Minibinder replacements against a DUF1214 domain-containing protein

The target is a DUF1214 domain-containing protein from Pseudomonadota.

Target sequence: MSTATLENDVVLNDPVLNGEAWRNFCAELADIGDMILDPGNPANPIDRAEGYRYLTRLLRLGLEQQIEARDFSFPFFYQLSHTTAKIGADNPDNVYWNARINGSFDYKITVKRGTMAYFSILANAFRYQEDGTNLATGKLIDSDIEWDENGVAELFASCTPQPKNWLRLEPDANMLIVRQSYLDRANEKPGEFQIERIGGPATPEPLNPAALGAGLKETLSFLRGIVGTFIDWSKLFREKPNSFPDIDQSMFQKGGGATDIFYAHAYWNLAPDEAWVIEVTPPECYYWNFQVDNWWMESLDYRFVKCTVNKTTAKLEPDGKLILVLSAQDPGFGNWLDTAGHNEGTVLLRWAGATDNPLPEAKVVKLANIRK

Starting binder sequence: SEKYEKIDDEEAFNLYQITEQIQLQQFLSLHGDASEEELEAQKQYALSVFIAYMKDNYGLSEEEVRERLRERLSQ

This is the structural model for those sequences.
Amino acid sequence: MSTATLENDVVLNDPVLNGEAWRNFCAELADIGDMILDPGNPANPIDRAEGYRYLTRLLRLGLEQQIEARDFSFPFFYQLSHTTAKIGADNPDNVYWNARINGSFDYKITVKRGTMAYFSILANAFRYQEDGTNLATGKLIDSDIEWDENGVAELFASCTPQPKNWLRLEPDANMLIVRQSYLDRANEKPGEFQIERIGGPATPEPLNPAALGAGLKETLSFLRGIVGTFIDWSKLFREKPNSFPDIDQSMFQKGGGATDIFYAHAYWNLAPDEAWVIEVTPPECYYWNFQVDNWWMESLDYRFVKCTVNKTTAKLEPDGKLILVLSAQDPGFGNWLDTAGHNEGTVLLRWAGATDNPLPEAKVVKLANIRK
Amino acid sequence: SEKYEKIDDEEAFNLYQITEQIQLQQFLSLHGDASEEELEAQKQYALSVFIAYMKDNYGLSEEEVRERLRERLSQ
């Protein structure tokens, strides 16, 4: 039995239905792969393989956000950075949950708190073309929330004030972000979150082909944008290797950095028998951390290697100085950070809420000369 | 005032336009196209949300909001 001629014409002229959108998506992915081959990137086997794995990770994130999370009447929480997919020096101390929303809709968010040290939820309006800001239109932290006896709360995200637990939305808000922060990962457990639209339709409509086509294009833009941005950042840091350059903080805020955090990024390059010794006296601040990243600005695998330290887990010298040692083997003093088989990469030091934001001093030495 | 924030007319109008554009774009992105009736329903929904937002946060009555928008849109 043959399909009607009108149905054939629709299929032939629709780029999703005729296969053009899929073929173009695959071709564009191949072109994006060439970004890894840019001569400005490291060409050694480890960094290059990580570059391609980075693309596979970003593809998973992009497909979830741009295809699965398009229907704002049926929202859900997903992660944009986690243990196997990482964006822009992802903070190993944070657990991030995102939900795409329509700021003109009303939502109920059910929260089971967990035991992580910090919790916040905020609503963003993406007004990027104006001054590069992600405007936080509403925010709740632990002390803003009325919790029940079991550590459970219902939050109400709306443009209209609510009797309690109101997360204020601007009508153009488009993203909810839950941040939870560890101080001690070994002893803290994340909370659980669910979201539903209040007063929306009971069931979603069938997938629209044009919506899928748009999602594919948006996934490609997500990959190109993230890969391109952070390659450019790593190249910038490499202009002053093995030191902490004084870089305009507004650049980092455009990339998603918080305005109350000072970011000290650096590029490092070490021979296998070298160590990078980093010294600074931490200022008064409510939080700080240091992390080791690869060239692609992905945190190293903090599940299994010692590649991060924070205000709670670090040890300080008797005079209050912080000593960090990045090397292939434990030097026996200070705070060791494992290069994990890399000869080069990036790092990030964050001072949160400080009034004085010192850049560290750093030097490269032979490991044998300092090892205990 | 003590209860209400302040917003100037240009900021309010820009927010209204963005709110409407987002509702229309999200509808089209999800559904592919829209009848004239569906587009008008989205505009009416966006307007109702904006009116409530202006009333509850800036103390403007529905009539005041509608009149300000009508003046700007008729230019």
């Amino acid at each position: 039995m043959s399909t009607a001629t009108l149905e054939n014409d629709v299929v032939l002229n629709d780029p999703v239905l005729n296969g053009e959108a899929w073929r173009n998506f695959c071709a564009e992915l191949a072109d994006i792969g060439d970004m890894i081959l840019d001569p400005g990137n490291p060409a050694n086997p480890i960094d290059r393989a990580e570059g391609y794995r980075y693309l596979t990770r970003l593809l998973r994130l992009g497909l979830e956000q741009q295809i699965e999370a398009r229907d704002f009447s049926f929202p859900f929480f997903y992660q944009l950075s986690h243990t196997t997919a990482k964006i822009g020096a992802d903070n190993p101390d944070n657990v991030y949950w995102n939900a795409r929303i329509n700021g003109s809709f009303d939502y109920k968010i059910t929260v089971k708190r967990g035991t992580m040290a910090y919790f916040s939820i905020l609503a963003n309006a993406f007004r990027y073309q104006e001054d590069g800001t992600n405007l936080a239109t509403g925010k709740l932290i632990d002390s803003d929330i009325e919790w029940d006896e079991n550590g459970v709360a219902e939050l109400f995200a709306s443009c209209t004030p609510q009797p309690k637990n109101w997360l204020r939305l601007e009508p153009d808000a488009n993203m909810l972000i839950v941040r939870q922060s560890y101080l001690d990962r070994a002893n803290e457990k994340p909370g659980e979150f669910q979201i539903e639209r209040i007063g929306g339709p009971a069931t979603p409509e069938p997938l629209n082909p044009a919506a899928l086509g748009a999602g594919l294009k948006e996934t490609l833009s997500f990959l190109r944008g993230i890969v391109g941005t952070f390659i450019d950042w790593s190249k910038l840091f490499r202009e002053k290797p093995n030191s902490f350059p004084d870089i305009d903080q507004s650049m980092f805020q455009k990339g998603g950095g918080a305005t109350d955090i000072f970011y000290a990024h650096a590029y490092w390059n070490l021979a296998p028998d070298e160590a990078w010794v980093i010294e600074v006296t931490p200022p008064e601040c409510y939080y700080w951390n240091f992390q080791v990243d690869n060239w692609w600005m992905e945190s190293l695998d903090y599940r299994f290697v010692k590649c991060t330290v924070n205000k709670t887990t670090a040890k300080l010298e008797p005079d209050g100085k912080l000593i960090l040692v990045l090397s292939a083997q434990d030097p026996g003093f200070g705070n060791w950070l494992d290069t994990a088989g890399h000869n080069e990469g990036t790092v990030l030091l964050r001072w949160a809420g400080a009034t004085d934001n010192p850049l560290p001093e750093a030097k490269v030495v032979k490991l044998a000369n300092i090892r205990k | 005032s003590e209860k209400y924030e302040k917003i100037d007319d240009e900021e309010a109008f820009n927010l209204y336009q963005i709110t409407e554009q987002i509702q229309l774009q999200q509808f089209l992105s999800l559904h592919g196209d829209a009848s004239e009736e569906e587009l008008e329903a989205q505009k009416q929904y966006a307007l109702s949300v904006f009116i409530a937002y202006m009333k509850d946060n800036y103390g403007l009555s529905e009539e005041e909001v509608r009149e300000r928008l009508r003046e700007r849109l008729s230019q």

All structures and changes in binding described here are computed predictions, not measurements.

1. What does Asn57Asp, in the binder's second helix, do to the starting design? Prediction: It is disfavored by the calculation. A neutral amide becomes a negative carboxylate of similar size, but neither version can be placed reliably on the target, so no contact explains the result. The starting design remains the current lead.

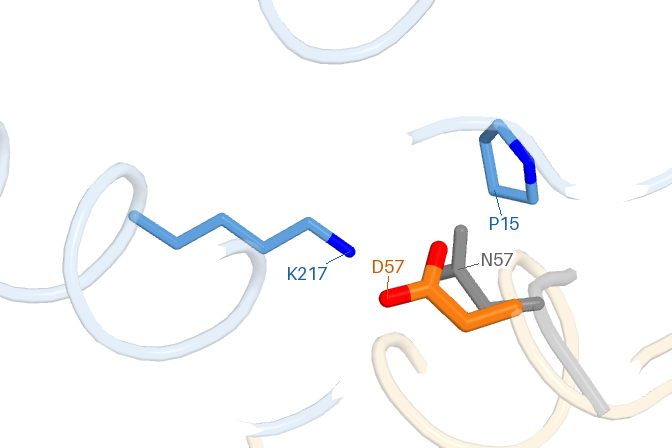
Asn57Asp with target Pro15 and Lys217, the old binder laid onto the new pose, showing the old side chain in gray, the new one in orange and target residues in blue. These views use one predicted model apiece and draw its polar contacts as dashes; only those that persist from model to model count as bonds in the text.

2. What follows from pairing Ile18Arg, in the binder's first helix, with His31Tyr, in the loop after it? Prediction: The modelled interface improves greatly, and the binder now takes a defined position. Its Arg18 forms a salt bridge with target Asp172 and lies against target Arg127, despite their shared positive charge. Binder Tyr31 uses its backbone to hydrogen-bond to target Asn208. A charged partner plausibly suits the aspartate better than a hydrophobic isoleucine, but the replacements arrive together and neither can take sole credit. Both are carried forward in the current lead.

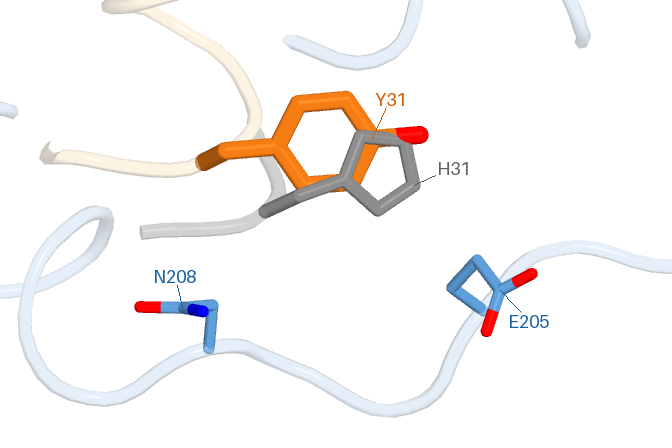
His31Tyr with target Glu205 and Asn208.

3. How do Arg18Thr and Gln26Glu, both in the first helix, fare together? Prediction: They are expected to hurt badly, leaving no dependable placement. Threonine cannot keep the salt bridge to target Asp172. In the current lead, binder Gln26 rests against target Phe72 and Asn102, hydrogen-bonding to the latter and to the backbone of target Ile101. Glutamate has a similar shape but adds a charge and lacks the amide's hydrogen-bond donor. Either change could be responsible, and neither is kept.

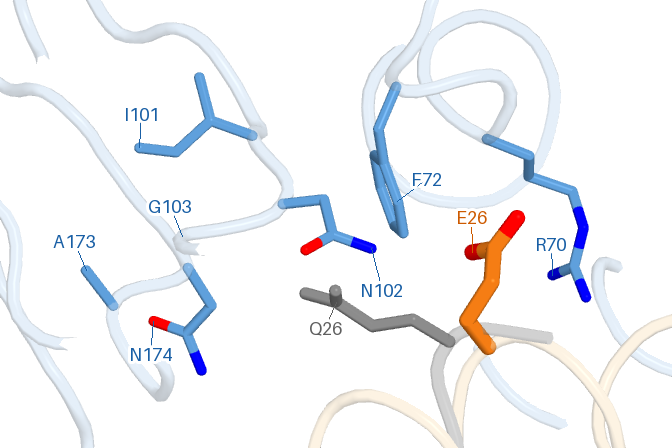
Gln26Glu, laid onto the earlier design's pose, with target Arg70, Phe72, Ile101 and Asn102.

4. What is the effect of Tyr58Arg in the second helix? Prediction: The modelled interface deteriorates. Binder Tyr58 only grazes target Arg168, whereas the new arginine forms a salt bridge with target Glu170, and binder Leu15 gains contact with target Asp172. However, binder Gln23 and Gln26 lose their hydrogen bonds to the target backbone at Pro171 and Ile101, and binder Tyr45 loses its bond to target Ser104. These losses may outweigh the new charge pair. Tyr58 stays in the binder.

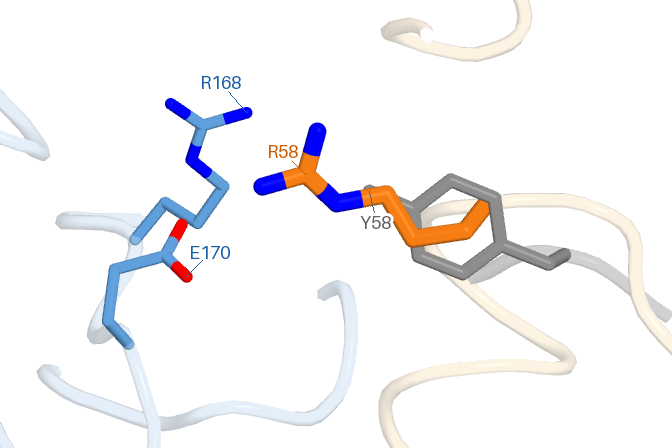
Tyr58Arg with target Arg168 and Glu170.

5. What happens when the first helix carries Arg18Lys and Gln26Asn? Prediction: This candidate is predicted to impair binding severely, and its position on the target becomes uncertain. Both replacements preserve chemical class, but lysine lacks arginine's broad, flat charged group, and asparagine is shorter than glutamine. Exact geometry may therefore matter near target Asp172, near target Ile101 and Asn102, or in both places. The current lead is unchanged.

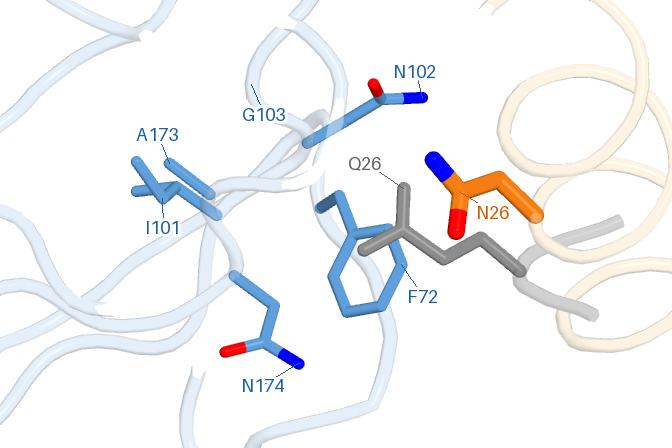
Gln26Asn with target Phe72, Ile101 and Asn102.

6. How does the calculation treat Gln23Val with Gln26Met, also in the first helix? Prediction: It strongly disfavors the pair and finds no reliable bound arrangement. In the current lead, binder Gln23 hydrogen-bonds to target Asn102 and the backbone of target Pro171, while binder Gln26 engages the same asparagine. Nonpolar side chains cannot reproduce this network, which probably contributes, although the share of each replacement is unknown. Both glutamines are retained.

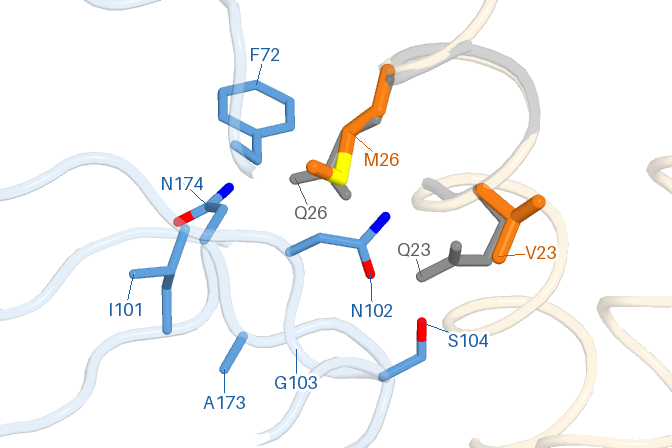
Gln23Val and Gln26Met, laid onto the earlier design's pose, with target Phe72, Ile101, Asn102 and Ser104.

7. What comes of Tyr53Gln and Tyr58Glu in the second helix? Prediction: The modelled interface deteriorates sharply, to the point that the binder has no settled position. Binder Tyr53 had lain against target Cys159, Glu170 and Pro171 and hydrogen-bonded to target Arg168, which binder Tyr58 only brushed. Losing the well-seated ring is one plausible cause, and placing a negative charge near target Glu170 is another. The candidate is set aside.

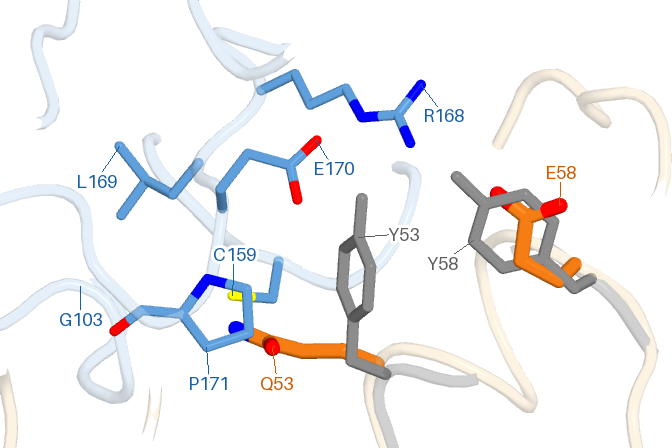
Tyr53Gln and Tyr58Glu, laid onto the earlier design's pose, with target Cys159, Arg168, Glu170 and Pro171.

8. What about Arg18Gln combined with Gln26Ile in the first helix? Prediction: The combination is expected to hurt greatly, and no trustworthy complex emerges. Glutamine removes the charge that paired with target Asp172, while the isoleucine side chain offers no hydrogen bonds to target Ile101 or Asn102. The two effects cannot be separated here, and the current lead stands.

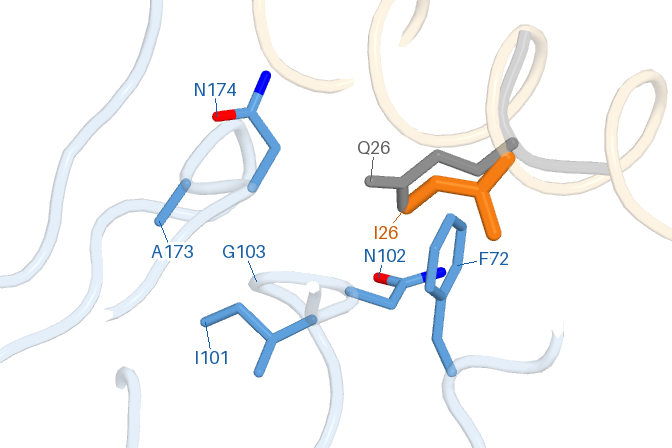
Gln26Ile, laid onto the earlier design's pose, with target Phe72, Ile101 and Asn102.

9. What does Gln26Thr do on its own? Prediction: Computed binding is essentially unchanged. Threonine keeps contact with target Phe72 and a hydrogen bond to target Asn102, but loses the bond to the backbone of target Ile101, which thus appears dispensable. Elsewhere, binder Arg18 gains a salt bridge with target Glu130 and binder Leu15 and Ile22 gain packing, while binder Gln23, Ser29 and Tyr31 give up hydrogen bonds. The gains and losses may roughly cancel. The current lead keeps Gln26.

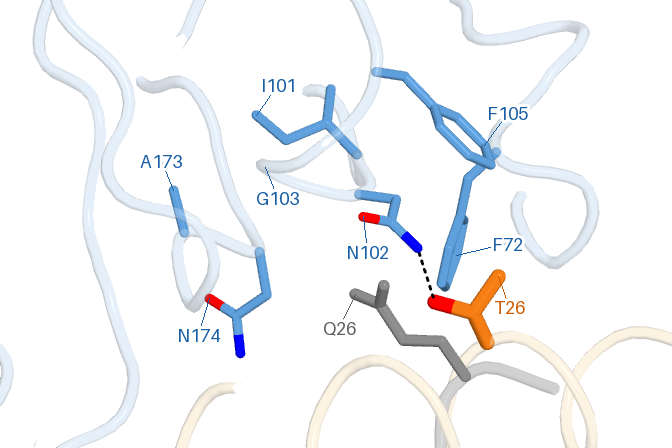
Gln26Thr with target Phe72, Ile101, Asn102 and Phe105.

10. How does Ile22Ala, in the first helix, compare with the current lead? Prediction: It is favored by the calculation. Both side chains touch target Asp172, so that contact alone does not explain the result. Binder Arg18 gains a salt bridge with target Glu130, and binder Ser29 meets target Phe72 and shifts its hydrogen bond to the backbone of target Arg70. Binder Leu15 loses contact with target Pro171, and binder Tyr31 its bond to target Asn208. A smaller side chain may let the helix settle more comfortably against this polar loop. Ala22 joins the current lead.

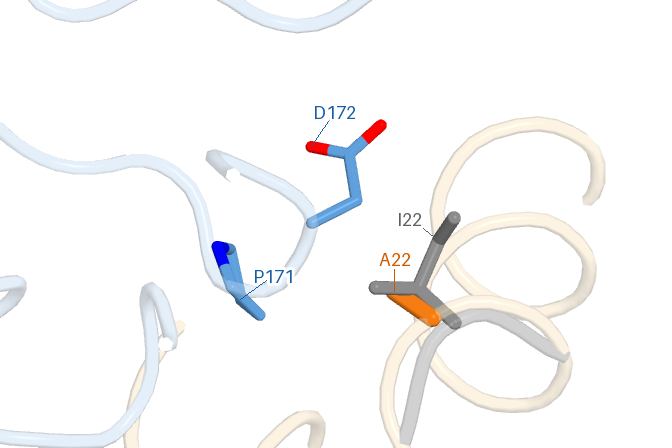
Ile22Ala with target Pro171 and Asp172.

11. What changes with Gly32Pro, in the loop between the binder's helices? Prediction: The modelled interface improves. Glycine scarcely reaches target Ala210 and Ala211, whereas proline nestles against both and against Ala214 on the same target helix. Binder Asp33 and the backbone of binder Leu30 gain hydrogen bonds to target Asn208, and Asp33 also meets target Ala210, although binder Tyr31 loses its packing with target Glu205. The nonpolar ring probably suits this alanine patch and may also stiffen the loop. Pro32 is carried forward.

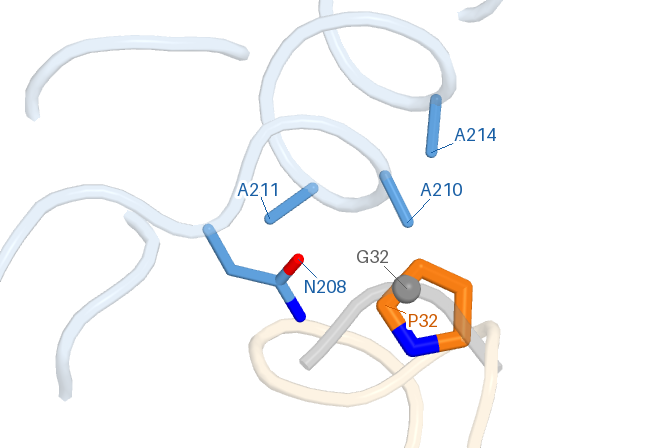
Gly32Pro with target Asn208, Ala210, Ala211 and Ala214.

12. What results from Leu28Tyr in the first helix plus Ala52Lys in the second? Prediction: Together they are expected to help. Binder Leu28 made only glancing contact with target Arg70, while the tyrosine lies against target Ala214. Binder Ala52 had no consistent partner, while the lysine hydrogen-bonds to target Thr160. The longer side chains seem to extend the interface at separate edges, though neither is tested alone. Both enter the current lead.

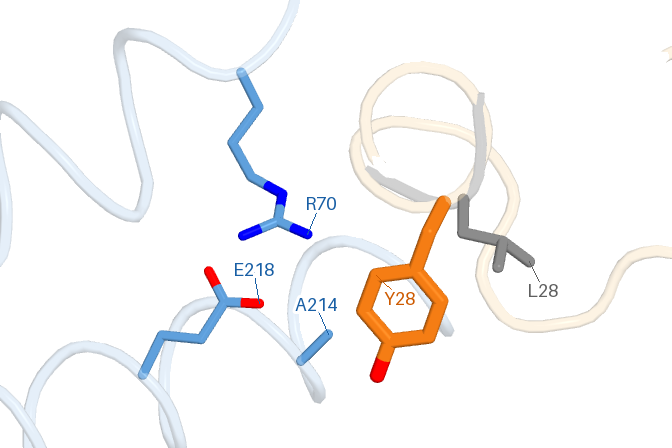
Leu28Tyr with target Arg70, Ala214 and Glu218.

13. Where do Arg18Thr and Ser29Asp, in the first helix, leave the design? Prediction: They are predicted to impair binding. Binder Thr18 still touches target Arg127 and Asp172, but a hydrogen bond to Asp172 replaces the salt bridges with target Glu170 and Asp172. Binder Asp29 forms salt bridges with target Arg70 and Arg100, yet sits near the like charge of target Glu218. Contact with target Phe72 passes from binder position 29 to Leu30, and binder Gln23 loses a hydrogen bond to target Ser104. The new charge pairs apparently fail to offset the costs, and neither replacement is kept.

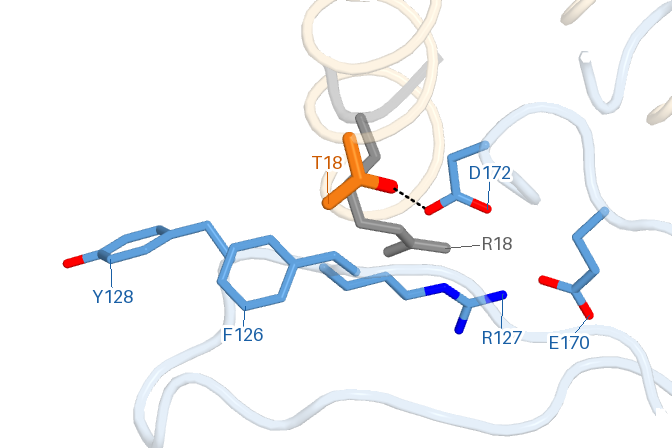
Arg18Thr with target Arg127, Glu170 and Asp172.

14. How does a candidate with Arg18Pro in the first helix and Asn57His in the second perform? Prediction: It is heavily disfavored by the calculation. Proline keeps contact with target Arg127 but gives up the salt bridges to target Glu170 and Asp172, and it may distort the helix. Histidine preserves the hydrogen bond to the backbone of target Cys159 and adds contact with target Pro161 and Trp166. Packing is lost between binder Ser29 and target Phe72, and between binder Asp56 and target Thr160. Proline is the likelier cause, though it is not isolated. The current lead is retained.

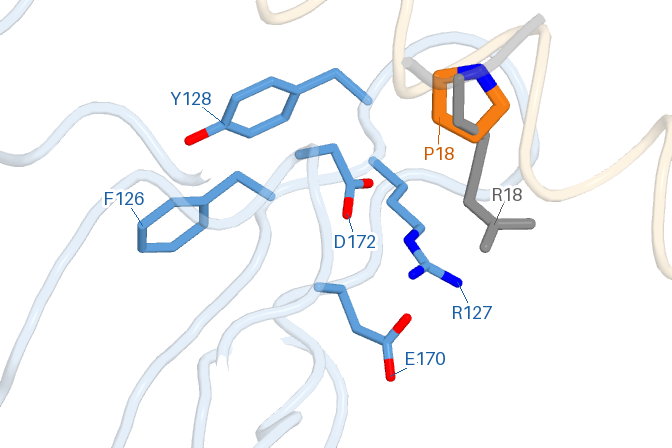
Arg18Pro with target Arg127, Glu170 and Asp172.

The best design in the series is candidate 12, which carries Ile18Arg, Ile22Ala, Leu28Tyr, His31Tyr, Gly32Pro and Ala52Lys. The calculation favors it far above the start and models its interface with confidence.

Final binder sequence: SEKYEKIDDEEAFNLYQRTEQAQLQQFYSLYPDASEEELEAQKQYALSVFIKYMKDNYGLSEEEVRERLRERLSQ

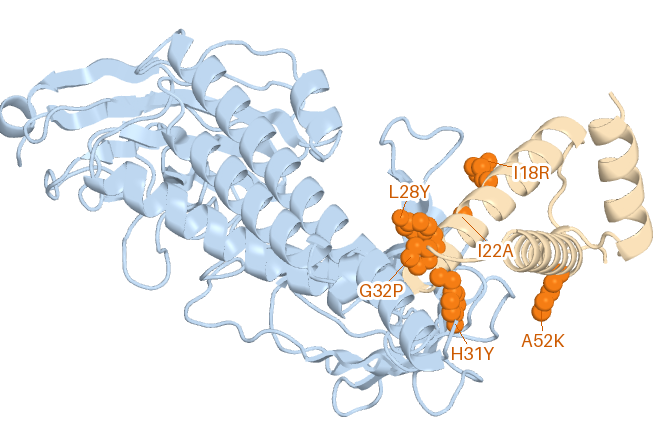
The whole final complex, with the target in pale blue, the binder in pale orange and side chains that differ from the start as orange spheres.

What does this target want from a binder? On the binder's first helix, the predictions favor arginine at 18, facing target Glu170 and Asp172, and a small side chain at 22. They favor hydrogen-bonding residues toward target Asn102: glutamine at 23, and glutamine or threonine at 26. In the binder's loop, proline at 32 suits the target's alanine patch. Binder Tyr31, Tyr28 and Lys52 belong to favored pairs, so their individual value is less certain. On the second helix, the favored designs keep Tyr53 against target Cys159, Glu170 and Pro171, along with tyrosine at 58.

The predictions argue against arginine at binder position 58, against replacing Tyr53 and Tyr58 together, and against making both 23 and 26 nonpolar. Every candidate that gives up binder Arg18 is disfavored, though each also carries another replacement. An added salt bridge is best judged alongside the hydrogen bonds it may displace and the like charges nearby.